A minibinder against a bacterial UspA domain

The binder covered a surface of a UspA domain-containing protein where one helix, the neighbouring strands and the C-terminal tail come together, forming a hydrophobic patch with a charged rim. All structures and outcomes here were computed, and none was measured experimentally.

Target: MIYRPKAGDFKNKPTPLDDRGGMSQEKILVPLGPDSRDLKAVHHALALAKRVKARVYLLFFRDASLKHGTPSLVEDACTEVIQTACEDGLQVSYHISESNYEDELLSVIESKHIDLIVMNHTETGLEKAIRRIIPLISCQVVQVRDKNDINFLS

Starting binder, 67 residues: GLNFKNMSKKELKKLAKKLKKNPKFRFMFYTILMYLEANGEEDEDFLYELFESDDDDDDFDIRKYLN

Predicted complex (target, then binder):
């Protein structure tokens, strides 16, 4: 007898392209501060997601003290990278926040069920916030400075 | 934490062999592979051994590499 989905199980119905009914897709978060200047963490996360078939969330923080709606340079730089990744079949989305770093990180990690955070090496408030929340989260954190400097923090 | 620059290529290859069977460490496993590809020559014998071998007699304990 072939399994037949019931009305209460529509979200669990298997499809040829969706194995998520019984196995959740892994999710990678890349937090990016308003003063971010490079995309090493983004490229690392995308390359990793291609291999593990994970979904990538880019979380762009904007400086709330600046004019409303002003995109950061890193947001503009990521536009083409996101488009190219999506054309290659990767699941990539982005979100904008003007909120407190720690509060927003904890909220996104919980609501999106993040399994891994990929971060740059910087001496900014964002790096400090990520390091401070490590005891509060269950997901892994990897810091990428360059291809020769990769450090799992948890 | 686990910092890859503190580990030799041989140590990373041995760690990858141990991690390939553990789904908890899928991110670390593939990160090691990406690191080796970026920082080394193609090692077809290692990749072949890694993916084709099911005989794993080493009781490797990853905890000795964690802080």
């Amino acid at each position: 007898m072939i399994y037949r989905p019931k009305a209460g199980d529509f979200k669990n119905k298997p499809t040829p392209l969706d194995d998520r009914g019984g196995m959740s897709q892994e999710k990678i978060l890349v937090p990016l501060g308003p003063d971010s200047r490079d995309l090493k963490a983004v490229h690392h996360a995308l390359a990793l997601a291609k291999r593990v078939k994970a979904r990538v969330y880019l979380l762009f923080f904007r400086d709330a003290s600046l004019k409303h709606g002003t995109p950061s340079l890193v947001e503009d730089a990521c536009t083409e990278v996101i488009q190219t990744a999506c054309e290659d079949g990767l699941q990539v989305s982005y979100h904008i926040s003007e909120s407190n770093y720690e509060d927003e990180l904890l909220s996104v990690i919980e609501s999106k069920h993040i399994d891994l955070i990929v971060m740059n090496h910087t001496e900014t408030g964002l790096e400090k916030a990520i390091r401070r929340i490590i005891p509060l989260i269950s997901c892994q954190v990897v810091q990428v400075r360059d291809k020769n400097d990769i450090n799992f923090l948890s | 934490g686990l910092n890859f620059k503190n580990m030799s290529k041989k140590e990373l290859k041995k760690l990858a062999k141990k991690l390939k069977k553990n789904p908890k460490f899928r991110f670390m496993f593939y990160t090691i592979l990406m690191y080796l590809e970026a920082n080394g020559e193609e090692d077809e014998d290692f990749l072949y051994e890694l993916f084709e071998s099911d005989d794993d007699d080493d009781d490797f304990d990853i905890r000795k590499y964690l802080n």

The binder's second helix laid F27, Y30 and M34 against the target helix bearing L48, R51 and V52, while M28, T31 and Y35 faced the tail. At the binder's N-terminus, L2 and F4 made backbone hydrogen bonds to target F152 and I150. Each mutant was compared with the parent sequence, the best design at that point.

N3V changed a binder loop residue resting on target N151. Computed against the parent sequence, it was flat for binding. Valine made the same contact, suggesting that the amide was dispensable.

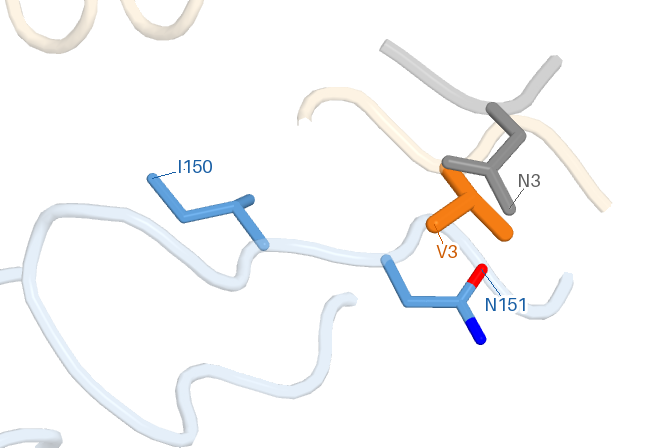
N3V beside target I150 and N151, with the old side chain gray, the new one orange and target residues blue. Throughout, dashed lines are the polar contacts of just the one model drawn; the text follows the consensus of the predictions, so the two can differ.

G1Y/N3S/M28L replaced a glycine that grazed the target's tail, the asparagine on N151 and the methionine on F152. With these adopted, the binder was predicted to bind more loosely. Y1 lay against target N151 and L153, S3 hydrogen-bonded to N151 and L28 still met F152, but binder N39 lost its bond to N148. No single replacement could be blamed.

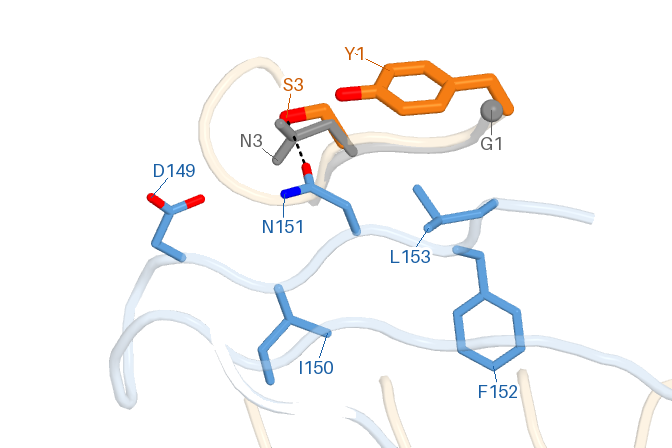
G1Y and N3S near target N151, F152 and L153.

As for F27Y, which altered the ring nestled among target E26, I28, L48, V52, D115 and L116, the modelled binder ended up binding worse. Tyrosine hydrogen-bonded to E26 and reached Q140 and F152, but left I28, V52 and D115. Accommodating the hydroxyl probably drew the ring out of its hydrophobic seat.

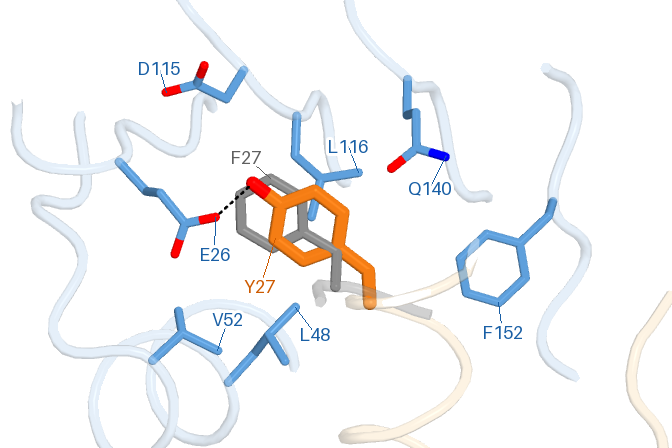
F27Y among target E26, L48, L116 and Q140.

L2M/N3D/Y30H changed the residues paired with target F152, resting on N151 and lying across R51 and V52, respectively. It probably made no difference to predicted binding. All those contacts survived, although D3 sat near the like charge of target D149.

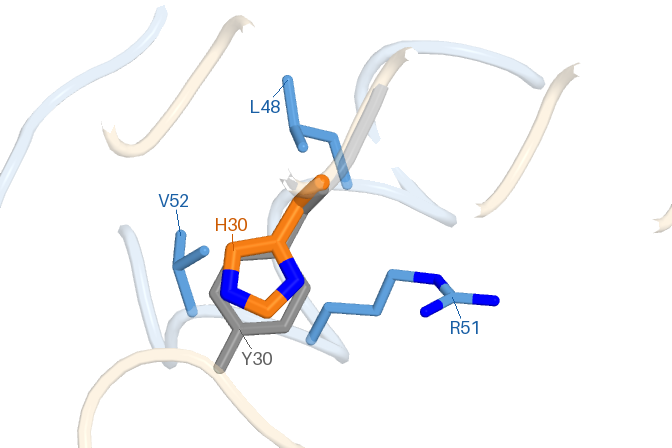
Y30H beside target L48, R51 and V52.

F27P put proline in place of the ring between target L48 and L116. Think of it as a large downgrade to predicted binding. No reliable pose emerged, plausibly because proline both empties the pocket and strains the helix.

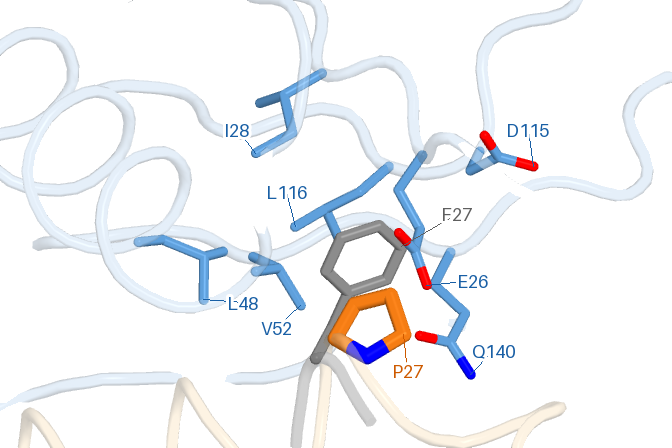
F27P with target I28, L48, V52 and L116.

L2M/M28L/E37P altered two residues contacting target F152 and the glutamate salt-bridged to R51. The computed result was strongly negative for binding, and the binder could not be placed with confidence. A helical proline that also removes a salt bridge is a natural suspect, but it was not tested alone.

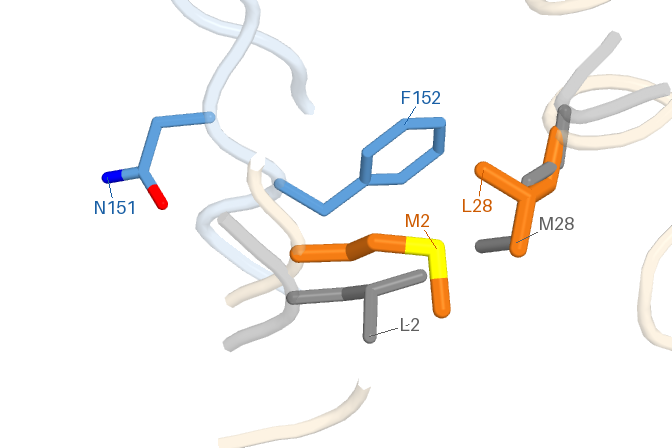
L2M and M28L near target N151 and F152.

F27N swapped the same pocket-filling phenylalanine for a small amide. With it in place, the binder was expected to hold the target far more loosely. The docking was uncertain; asparagine is presumably too short and polar for a site lined by target I28, L48 and L116.

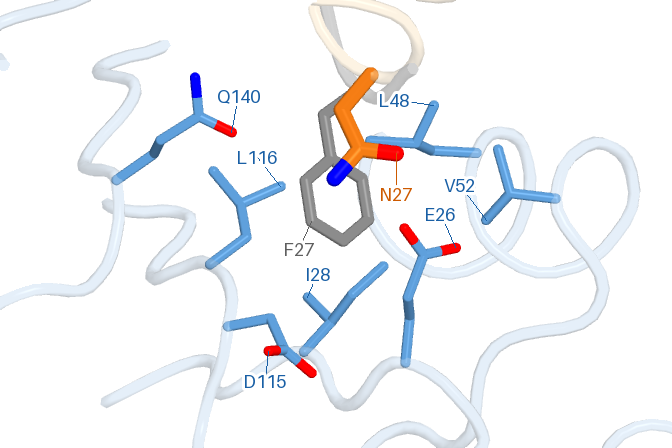
F27N with target E26, I28, L48 and L116.

As for M28Y, at the methionine leaning on target F152, predicted binding ended up much worse. Tyrosine kept F152, added Q140 and hydrogen-bonded to the S154 backbone. These gains do not explain the loss, though a rigid ring may fit poorly where a flexible chain had been.

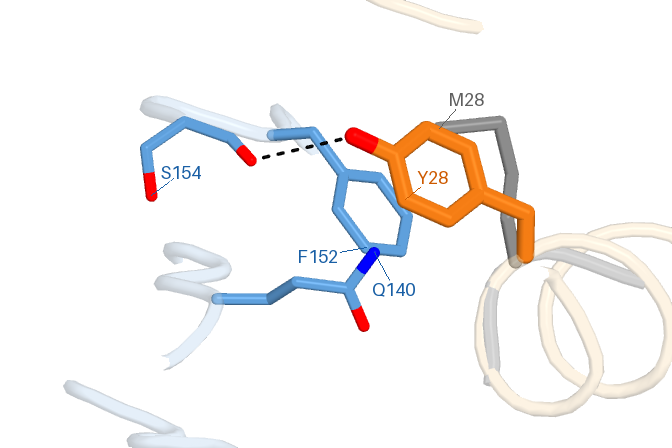
M28Y beside target Q140, F152 and S154.

G1S/L33M/F51E changed the glycine skimming the target's tail and two helical binder residues without lasting target contacts. It probably improved binding, by the prediction, and became the parent sequence. S1 settled against target L153, while M33 and E51 stayed off the interface. The benefit could have come from that contact or from effects on the binder's own fold.

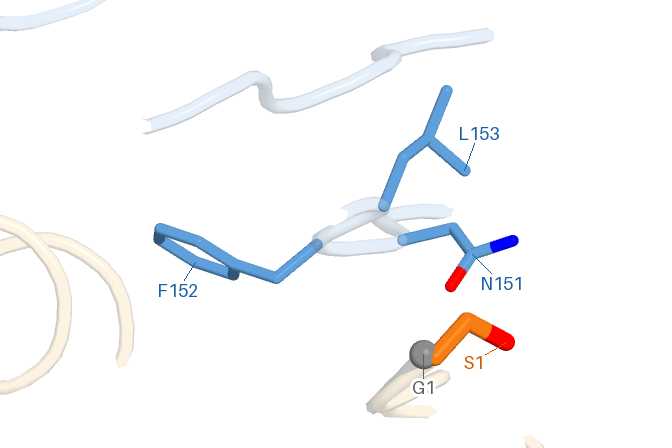
G1S near target N151, F152 and L153.

L2V shortened the residue whose backbone paired with target F152. Think of it as neutral for modelled binding. The hydrogen bond persisted, as one would expect of a main-chain interaction.

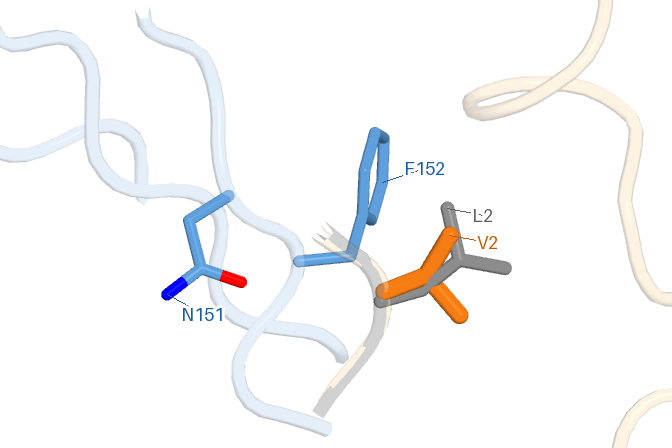
L2V beside target N151 and F152.

L66Y changed a loop residue near the binder's C-terminus that had no persistent contact with the target. Computed against the parent sequence, it was positive for binding and was carried forward. Y66 lay against target F152 and S154 and hydrogen-bonded to the S154 backbone, while binder N3 gained a backbone bond to N151. Tyrosine had reached the same partners from position 28, so the advantage here probably lay in reaching them from the edge, leaving the helix face undisturbed.

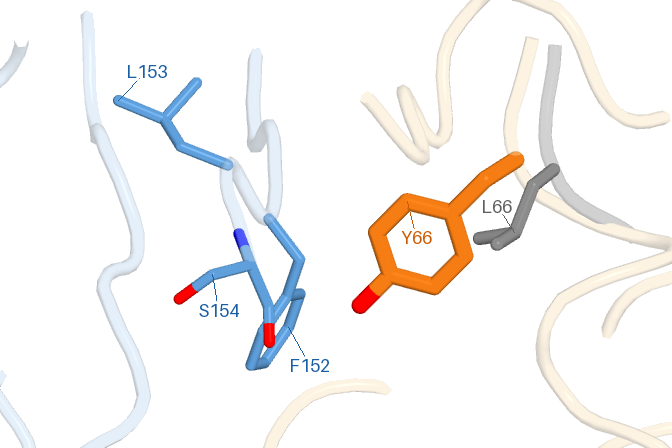
L66Y beside target F152, L153 and S154.

S1H/L2F/F27H replaced the serine now touching target N151 and L153, the leucine paired with F152 and the pocket phenylalanine. Once these were adopted, predicted binding became far weaker, with no dependable pose. A polar ring at 27 would fit the earlier losses there, but the other replacements may have contributed.

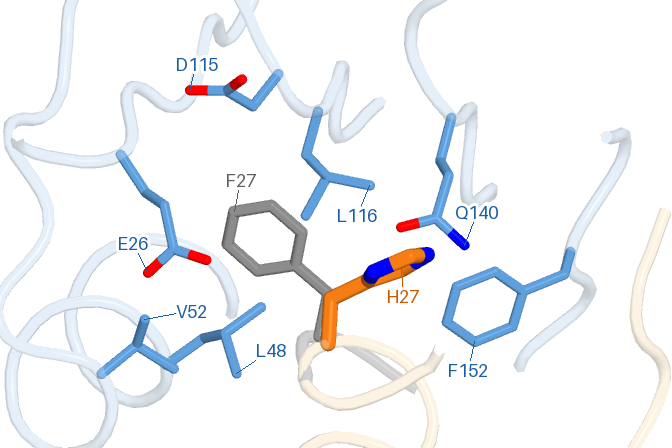
F27H with target E26, L48, V52 and L116.

As for L2F/M28L/N39G, which changed two contacts with target F152 and the asparagine hydrogen-bonded to N148, the modelled binder ended up binding much worse. F2 and L28 kept their contacts, but G39 made no steady one, and binder F4 lost both its packing and its backbone bond with I150. The pairing along the tail seems to have frayed, though the responsible replacement was not isolated.

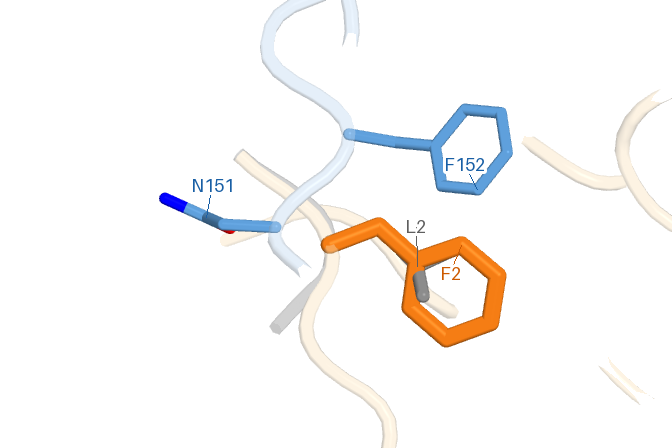
L2F beside target N151 and F152.

Y30E removed the ring lying over target R51 and V52. It probably left predicted binding unchanged. Glutamate formed a salt bridge with R51 and still touched V52, apparently trading aromatic packing for charge pairing.

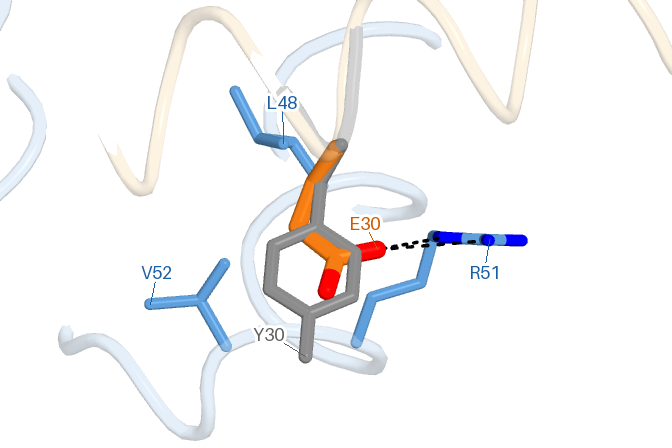
Y30E beside target L48, R51 and V52.

F4L trimmed the residue that packed against target I150 and F152 and bonded to the I150 backbone. Think of it as a neutral replacement in the model. Leucine preserved all of this, so an aliphatic group seemed sufficient. Binder N39 lost its bond to target N148, while Y35 gained one to that residue's backbone.

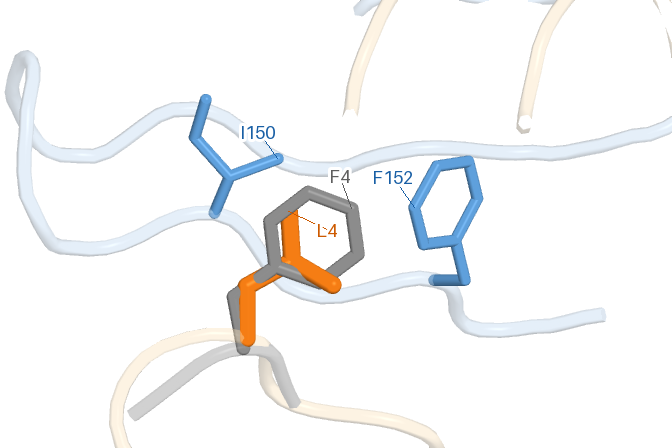
F4L against target I150 and F152.

F4L/K10E/L47E combined that replacement on target I150 and F152 with two at helical binder positions away from the interface. The computed outcome was flat for binding. L4 again held its contacts, and neither glutamate engaged the target, which probably explains their lack of effect.

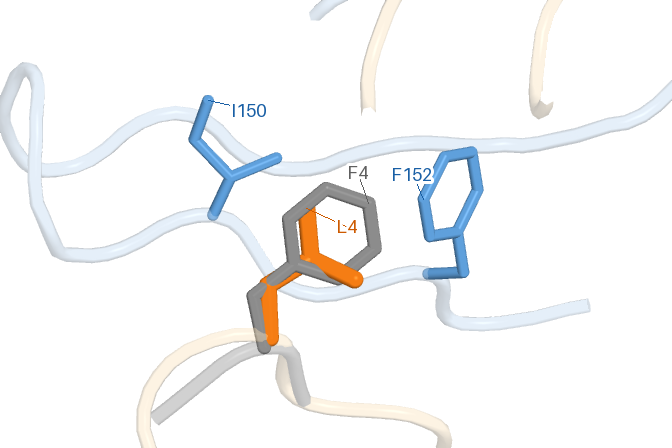
F4L, in the combined mutant, with target I150 and F152.

F27L put an aliphatic side chain in place of the ring among target I28, L48, V52 and L116. With it adopted, the binder was predicted to bind more loosely. Leucine retained E26, L48, D115 and L116 but no longer reached I28 or V52, suggesting that hydrophobicity without the ring's size and shape was not enough.

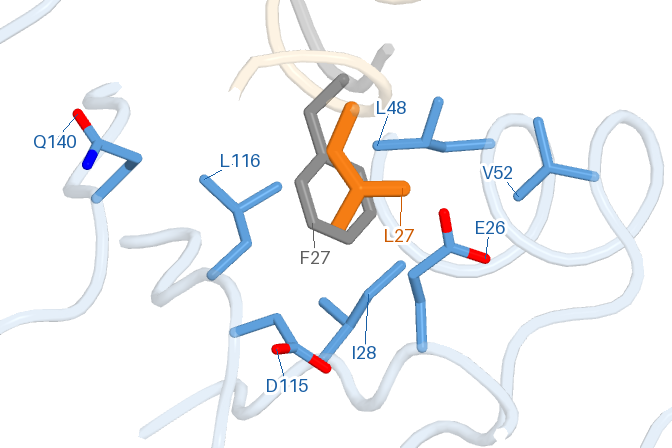
F27L among target I28, L48, V52 and L116.

The best design overall carried G1S/L33M/F51E and L66Y. It had a confidently modelled interface and was predicted to bind far better than the starting binder.

Final binder: SLNFKNMSKKELKKLAKKLKKNPKFRFMFYTIMMYLEANGEEDEDFLYELEESDDDDDDFDIRKYYN

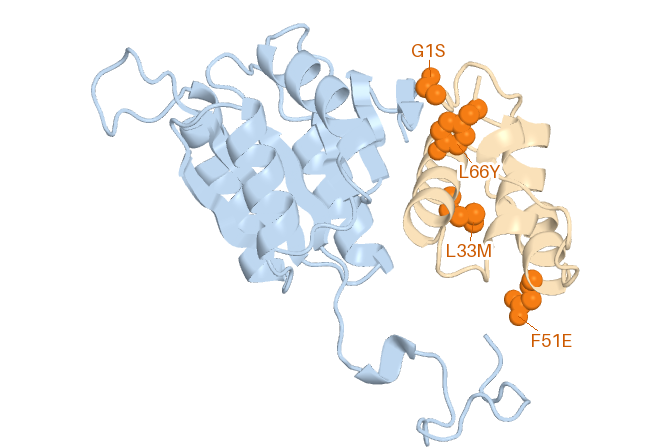
The final complex, with the target pale blue, the binder pale orange and side chains that differ from the start as orange spheres.

Above all, the predictions favor phenylalanine at binder position 27, filling the pocket of target I28, L48, V52 and L116; smaller, more polar and hydroxylated alternatives all fared worse. They favor methionine at 28 against F152, where tyrosine was costly and leucine appeared only in combinations that lost ground. Tyrosine suits position 66, where it can cover F152 and bond to the S154 backbone.

The backbone pairing of binder positions 2 and 4 with target F152 and I150 appears worth preserving, with some freedom in the side chains: leucine, methionine or valine at 2, and phenylalanine or leucine at 4. Positions 3 and 30 are similarly accommodating. Binder T31, M34 and Y35 and the salt bridges from K5, R26 and E37 to target D149, E26 and R51 remained in the final model, though none was tested alone. The predictions argue against proline in the contact helix, and against adding hydrogen bonds at the expense of the hydrophobic fit.